Improving a nanobody against a DUF3887 domain protein

The target is a DUF3887 domain-containing protein from Uliginosibacterium: MRKWIALLALACLLGACTPPVNPDEAEHAVPAFHLAMIEGDFAGIYQRAAPALREAQAQAEFVAGLQKIRARLGEVRGAERMTTTVDGRRATLTYITAYANGAAREEFVIVQEEGQAPQLLRYRLLEPQIP

The starting nanobody, numbered sequentially along its chain: QVQLQESGGGLVQAGGSLRLSCAASGYTFSDAIAGWYRQAPGKEREFVAAITSDGGTAYADSVKGRFTISRDNAKNTVYLQMNSLKPEDTAVYYCAAFGQSDVLDSYWGQGTQVTVSS

The predicted pose of the binder on its target:
């Protein structure tokens, strides 16, 4: 046990590692996303997202997708994290989200750089599918 | 046409158990999310449980540890096993199915009454 701690400490001192993102800290972006969905602040979700999301997709297209989801499913009533995968500074989180008029399986890819707030890198509605 | 038919409701004493069933026609539960919602008189309909196409489950906090959702793909049927029932569980229970054929379409059964006597 002490040798493992010493090995991790040595690697960090040499600047050879960046610790993986803590998914419990990164997941704070999910309640913020759902609150903004309730409030209809879809543009705010986009503007607070990671630069890579904004470079990959125009705001109008992103907002329209979220508006369609909100219009069909209604307000978020609760959510439960199902799976967590960590890859460096990224966390992939899947949720079952209860809406007023349905349930959904949602995927969030969150990036969090040291000293920064977590940011949405990708959102997908895994179920139900939207053509 | 999608049709969902709930069964298994009734009157039960507090502490008892019931198993609700939801059989589908024109819809394949194994391909989509299925769930149970309930509505008590004078209240909004509330989420109870859901099962995803890959078998993941989620529950409302008020029913965790007491209720279990499951699916039998061979029978195209979703179940809600309700144990340790409380008077607060009294409601009409609705089966729901989501998103199989059209954009975000929701399909709902007619509901089955569950009454838990104290």

All structures and binding outcomes here come from computed models of the complex, not from measurements.

The first variant combines A58V and V103T. The binder's Ala58, in CDR2, rests against target Glu80 and Ile96, while its Val103, in CDR3, only grazes Arg72 and Pro131. Predicted binding is improved, making this the current lead. Val58 keeps alanine's partners and also reaches target Gly78 and Ala79, whereas Thr103 stays peripheral and a salt bridge from binder Glu44 to Arg77 disappears. Fuller coverage of the strand may help, though the swaps are not tested separately.

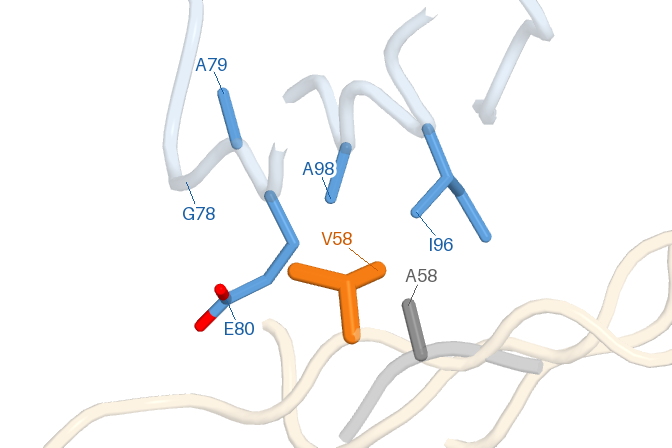
A58V beside target Gly78, Ala79, Glu80, Ile96 and Ala98, with the old side chain gray, the new one orange and target residues blue. Dashes in these pictures mark polar contacts in a single prediction; some don't hold up in repeat predictions, and the text doesn't count them.

Next come I33R, S53Y and L104W. Ile33, in CDR1, contacts target Ala103, Ala104 and Glu127, Ser53 hydrogen-bonds to Glu127, and Leu104 lies against Arg72, Leu73, Pro128 and Ile130. The result is a large predicted loss, and the model cannot place the binder reliably. Three bigger side chains may simply overcrowd the interface.

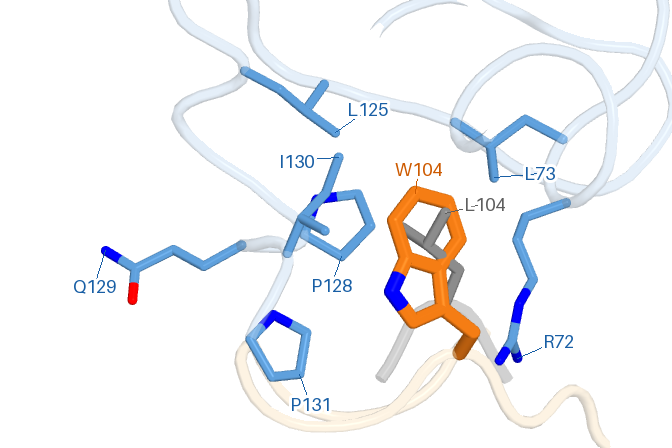
L104W with target Arg72, Leu73, Leu125 and Pro128 through Pro131.

D31N and T52A change an aspartate that just brushes target Glu127 and a threonine touching Met82 and Ile96. The modelled interaction gets stronger, and both swaps are kept. Asn31 remains marginal, while Ala52 sits against target Ile96 and Arg105. The smaller residue might let CDR2 settle closer, but these contacts do not clearly explain the gain.

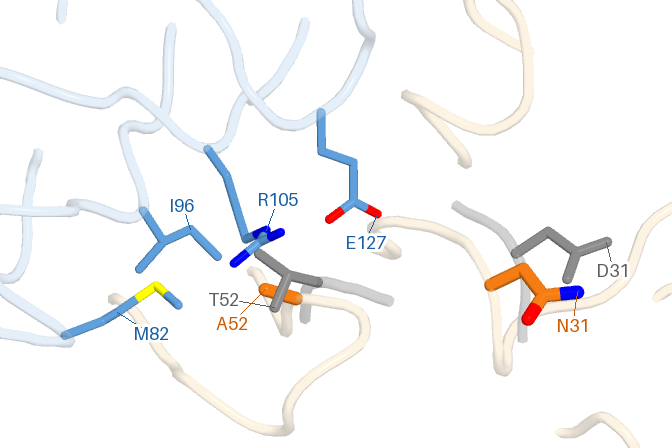
T52A and D31N near target Met82, Ile96, Arg105 and Glu127.

I33L alters a residue that touches target Ala103, Ala104 and Glu127 and bonds to the last through its backbone. This variant is predicted to bind much more weakly. Leucine keeps all those contacts, although binder Val58 loses Gly78 and Leu104 loses Leu73. Branching one carbon farther from the backbone may disturb the fit, but the local contacts offer little explanation.

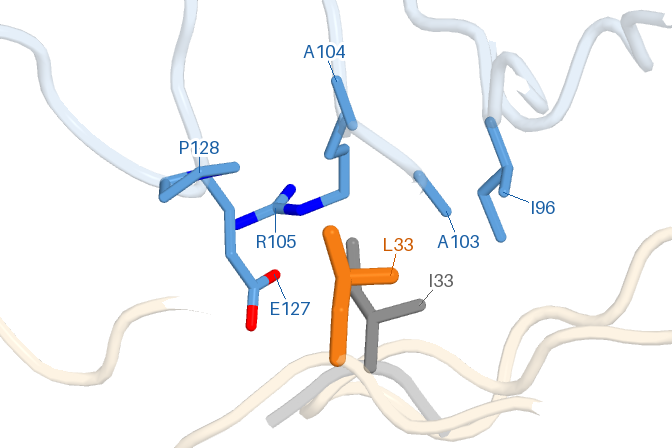
I33L among target Ile96, Ala103, Ala104, Arg105, Glu127 and Pro128.

D54E lengthens the CDR2 residue that forms a salt bridge with target Arg105. It brings a predicted gain and becomes the current lead. Glu54 keeps the bridge and also lies along the arginine, probably thanks to its extra methylene. Binder Ser53 switches its hydrogen bond from Glu127 to Arg105, and Ile33 trades Glu127 for Ile96 and Arg105.

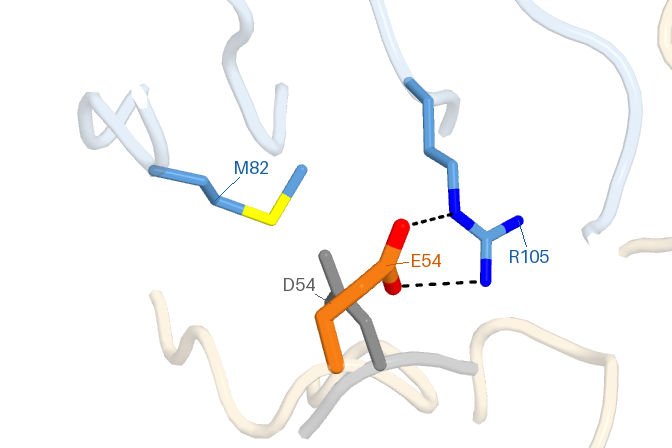
D54E with target Met82 and Arg105.

E54R then reverses the charge facing target Arg105. Predicted binding is sharply reduced. The binder shifts, Arg54 makes only a glancing contact with target Glu80, and binder Ile33 and Ser53 both let go of Arg105. Replacing an attractive pair with two positive charges is the likely cause.

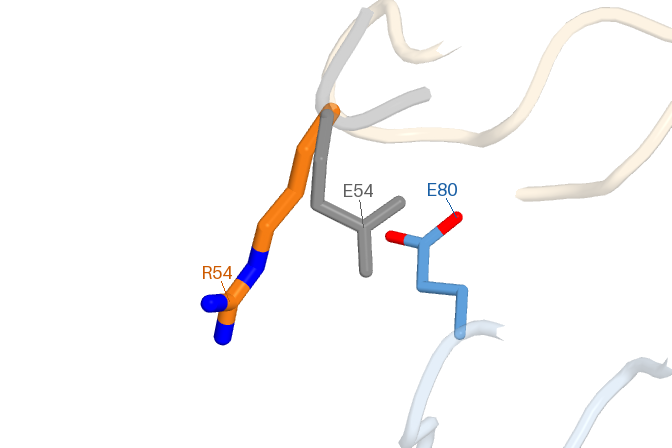
E54R and target Glu80, with the old binder superimposed on the new pose.

Another variant carries N31S, S101T and T103K. Asn31 skims the target's C-terminal loop and Arg105, Ser101 touches Leu125 and hydrogen-bonds to Glu127, and Thr103 bonds to Arg72 through its backbone. Predicted binding is essentially unchanged, so the current lead stays. Ser31 and Thr101 find hydrogen bonds to the target backbone at Gln129 and Leu126, respectively. Lys103 retains the Arg72 bond, which needs no particular side chain.

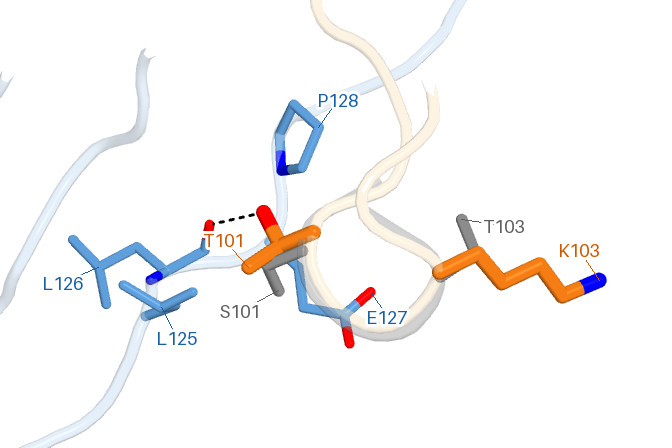
S101T and T103K alongside target Leu125, Leu126, Glu127 and Pro128.

E54R is now paired with L104F, changing both the partner of target Arg105 and the leucine against the helix residues Arg72 and Leu73. The modelled interaction gets far weaker. In a shifted pose, Arg54 ends up near another positive charge, target Arg81, and Phe104 leaves the helix for a patch including Ile96, Arg105 and Pro128. Since E54R alone already causes a large predicted loss, this says little about phenylalanine.

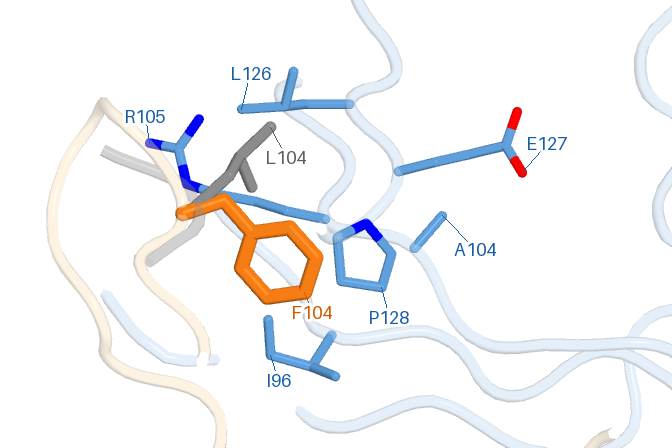
L104F with target Ile96, Ala104, Arg105 and Leu126 through Pro128, the old binder overlaid on the new pose.

A52S, T57N and S101Y replace an alanine against target Ile96, a threonine loosely near Glu80 and Ile96, and the serine contacting Leu125 and Glu127. Predicted binding hardly moves, and none is adopted. All three new residues make only faint contact. Binder Thr103 picks up Leu125 and Glu127 while losing its Arg72 bond, perhaps making up for what position 101 gives up.

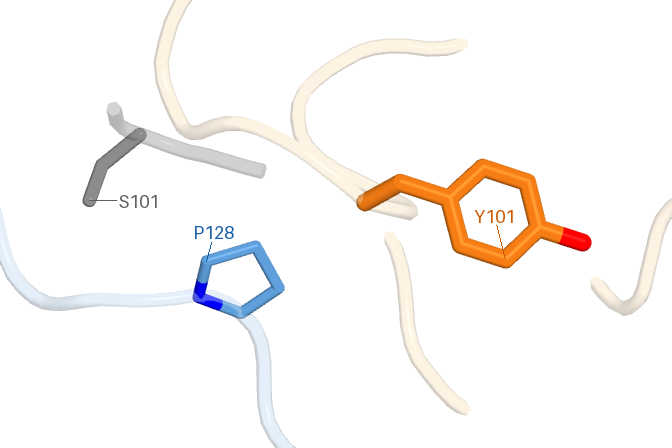
S101Y near target Pro128, with the old binder overlaid on the new pose.

With I33P and G56S, the swaps fall on the isoleucine covering target Ile96 and Ala103 through Arg105, and on a glycine at the fringe of Met82 and Ile96. A large predicted loss follows, with no dependable binding pose. Proline removes a backbone NH and serine restricts a flexible position, so either could distort its loop.

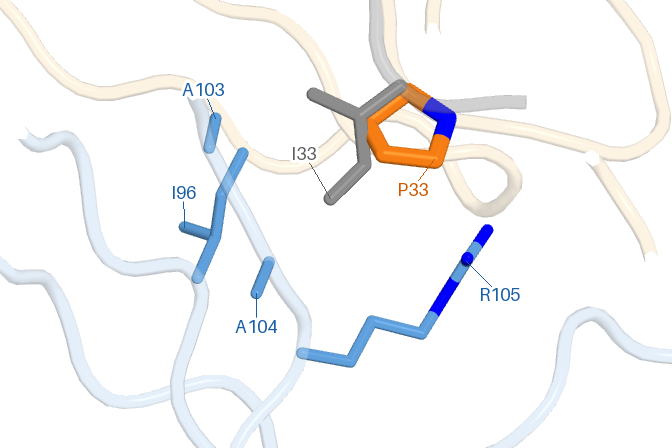
I33P with target Ile96, Ala103, Ala104 and Arg105, the variant superimposed on the earlier design's pose.

N31I and V58W change the lightly engaged Asn31 and the valine lying over target Gly78 through Glu80 and Ile96. The variant is predicted to bind far more weakly, and its placement is uncertain. Tryptophan may be too large for a spot that accommodates alanine and valine, though Ile31 could share the blame.

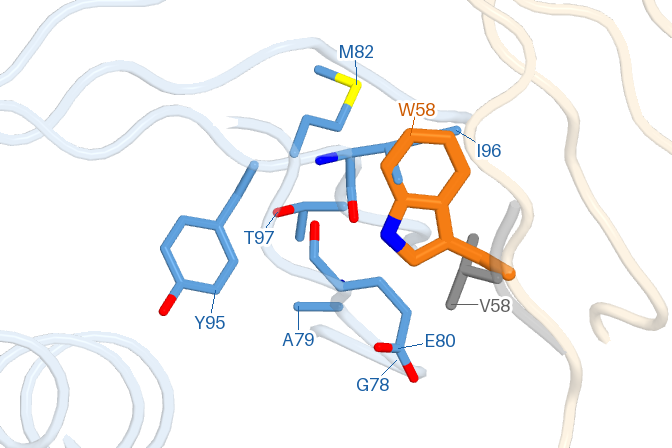
V58W by target Gly78 through Glu80, Met82 and Tyr95 through Thr97, the variant superimposed on the earlier design's pose.

N31S and G56S are tried together, at two positions that only skirt the target, near its C-terminal loop and Met82 respectively. Predicted binding is reduced. Ser31 has no consistent partner and Ser56 touches Met82. Binder Lys64 gains a salt bridge to Glu80, but Ile33 and Ser53 lose Arg105. Because N31S appeared earlier in a neutral combination, G56S is the likelier culprit.

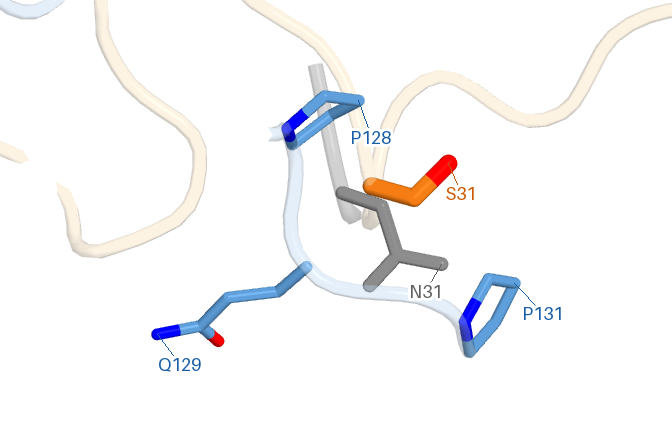
N31S near target Pro128, Gln129 and Pro131.

N31I, A32E and I33W rewrite a stretch of CDR1 where Asn31 and Ala32 brush target Arg105 and Ile33 covers it along with Ile96, Ala103 and Ala104. The modelled interaction gets much weaker. Glu32 does form a salt bridge with Arg105, but Ile31 finds no stable contact and Trp33 meets Ile96, Ala103 and Pro128 in a shifted pose. Framework Tyr37 loses its bonds to the target backbone at Tyr99 and Gly102. Bulk at position 33 plausibly pushes the binder out of register.

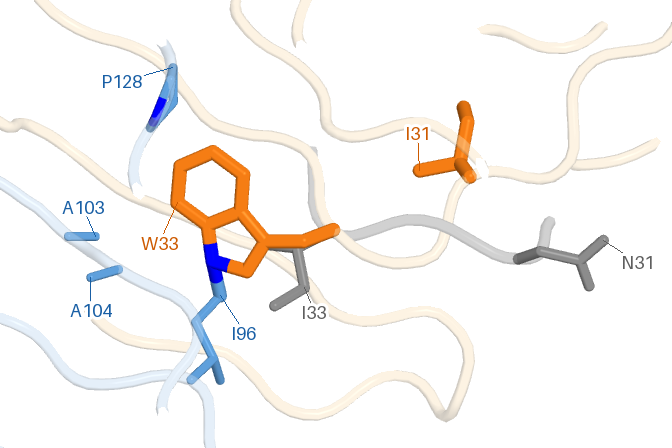
I33W and N31I with target Ile96, Ala103, Ala104 and Pro128, the old binder overlaid on the new pose.

N31D, I33T and Q100Y alter the marginal Asn31, the well-engaged Ile33, and a CDR3 glutamine that scarcely reaches target Glu127 and Pro128. This variant is predicted to bind more tightly and takes over as the current lead. The restored Asp31 bonds through its backbone to Arg105. Thr33, beta-branched like isoleucine, touches Ala103 and hydrogen-bonds to Glu127 through both backbone and side chain. Tyr100 nestles against target Leu73, Leu125 and Glu127 and hydrogen-bonds to the backbone of Ala103, while its own backbone bonds to Pro128, Gln129 and Ile130. That network is an appealing explanation, although no swap is isolated.

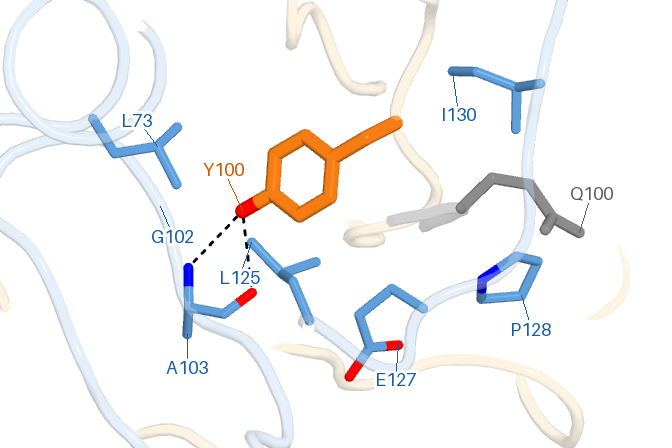
Q100Y among target Leu73, Gly102, Ala103, Leu125, Glu127, Pro128 and Ile130.

Y100F and D105K remove the tyrosine hydroxyl that reaches target Ala103 and reverse the charge of the aspartate paired with Arg72. The outcome is a large predicted loss. Phe100 still contacts Leu73, Leu125 and Glu127 but lacks tyrosine's hydrogen bonds, and Lys105 bonds to the backbone of Pro131 instead of bridging to Arg72. Either missing polar interaction could be responsible.

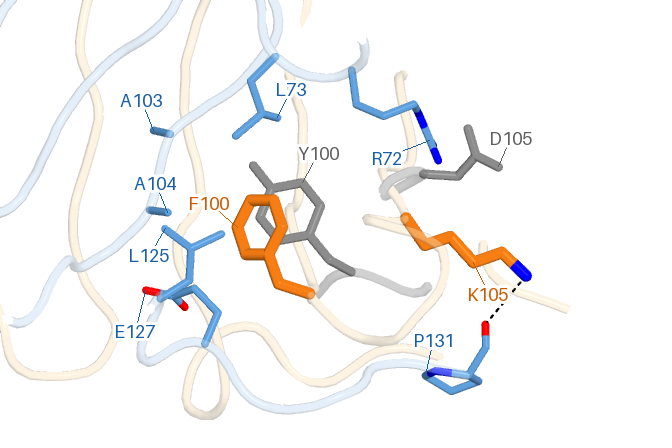
Y100F and D105K with target Arg72, Leu73, Ala103, Ala104, Leu125, Glu127 and Pro131.

S53Y and Y100T replace the serine bonded to target Arg105 and the tyrosine lodged against Leu73 and Leu125. The variant is predicted to bind more weakly. Tyr53 makes no lasting contact, Thr100 touches only Pro128, and binder Thr33 loses both bonds to Glu127. Threonine is probably too short to stand in for the ring, and losing the serine's bond may add to the cost.

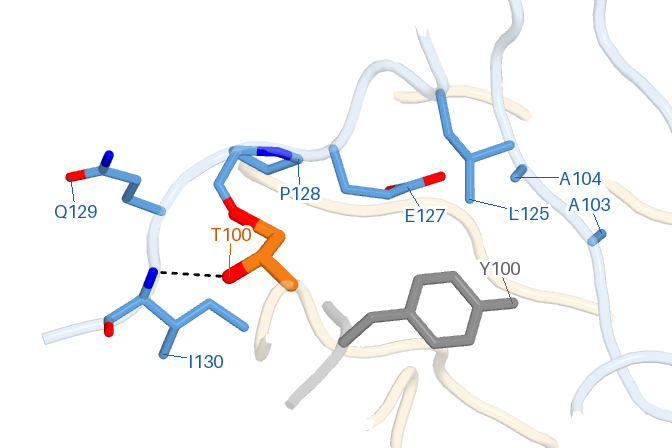
Y100T with target Ala103, Ala104, Leu125 and Glu127 through Ile130.

The best design overall carries I33T, T52A, D54E, A58V, Q100Y and V103T. Its interface is confidently modelled, and it is predicted to bind far more tightly than the start.

Its sequence is: QVQLQESGGGLVQAGGSLRLSCAASGYTFSDATAGWYRQAPGKEREFVAAIASEGGTVYADSVKGRFTISRDNAKNTVYLQMNSLKPEDTAVYYCAAFGYSDTLDSYWGQGTQVTVSS

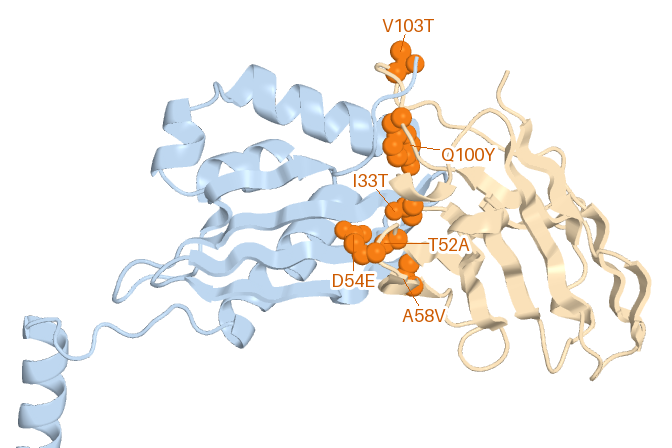
The whole final complex, with the target pale blue, the binder pale orange and side chains that differ from the start as orange spheres.

For this target, the predictions favor an acidic residue at binder position 54, preferably glutamate, facing Arg105, with Ser53 supporting it. They favor compact side chains over the target's strands: beta-branched threonine or isoleucine at 33, alanine at 52 and valine at 58. In CDR3, the preferred arrangement has Tyr100 supplying both a ring and hydrogen bonds, Leu104 against the helix, and Asp105 paired with Arg72. Framework Tyr37, Arg45, Phe47 and Trp108 hold the target's turn from Ala98 to Gly102, while binder positions 101 and 103 appear more forgiving.

The clearest things to avoid are arginine at 54 and leucine at 33, each a large predicted loss on its own. On evidence from combined swaps only, the predictions also disfavor proline at 33, bulky residues at 33, 53, 58 or 104, serine at 56, lysine at 105, and giving up Tyr100.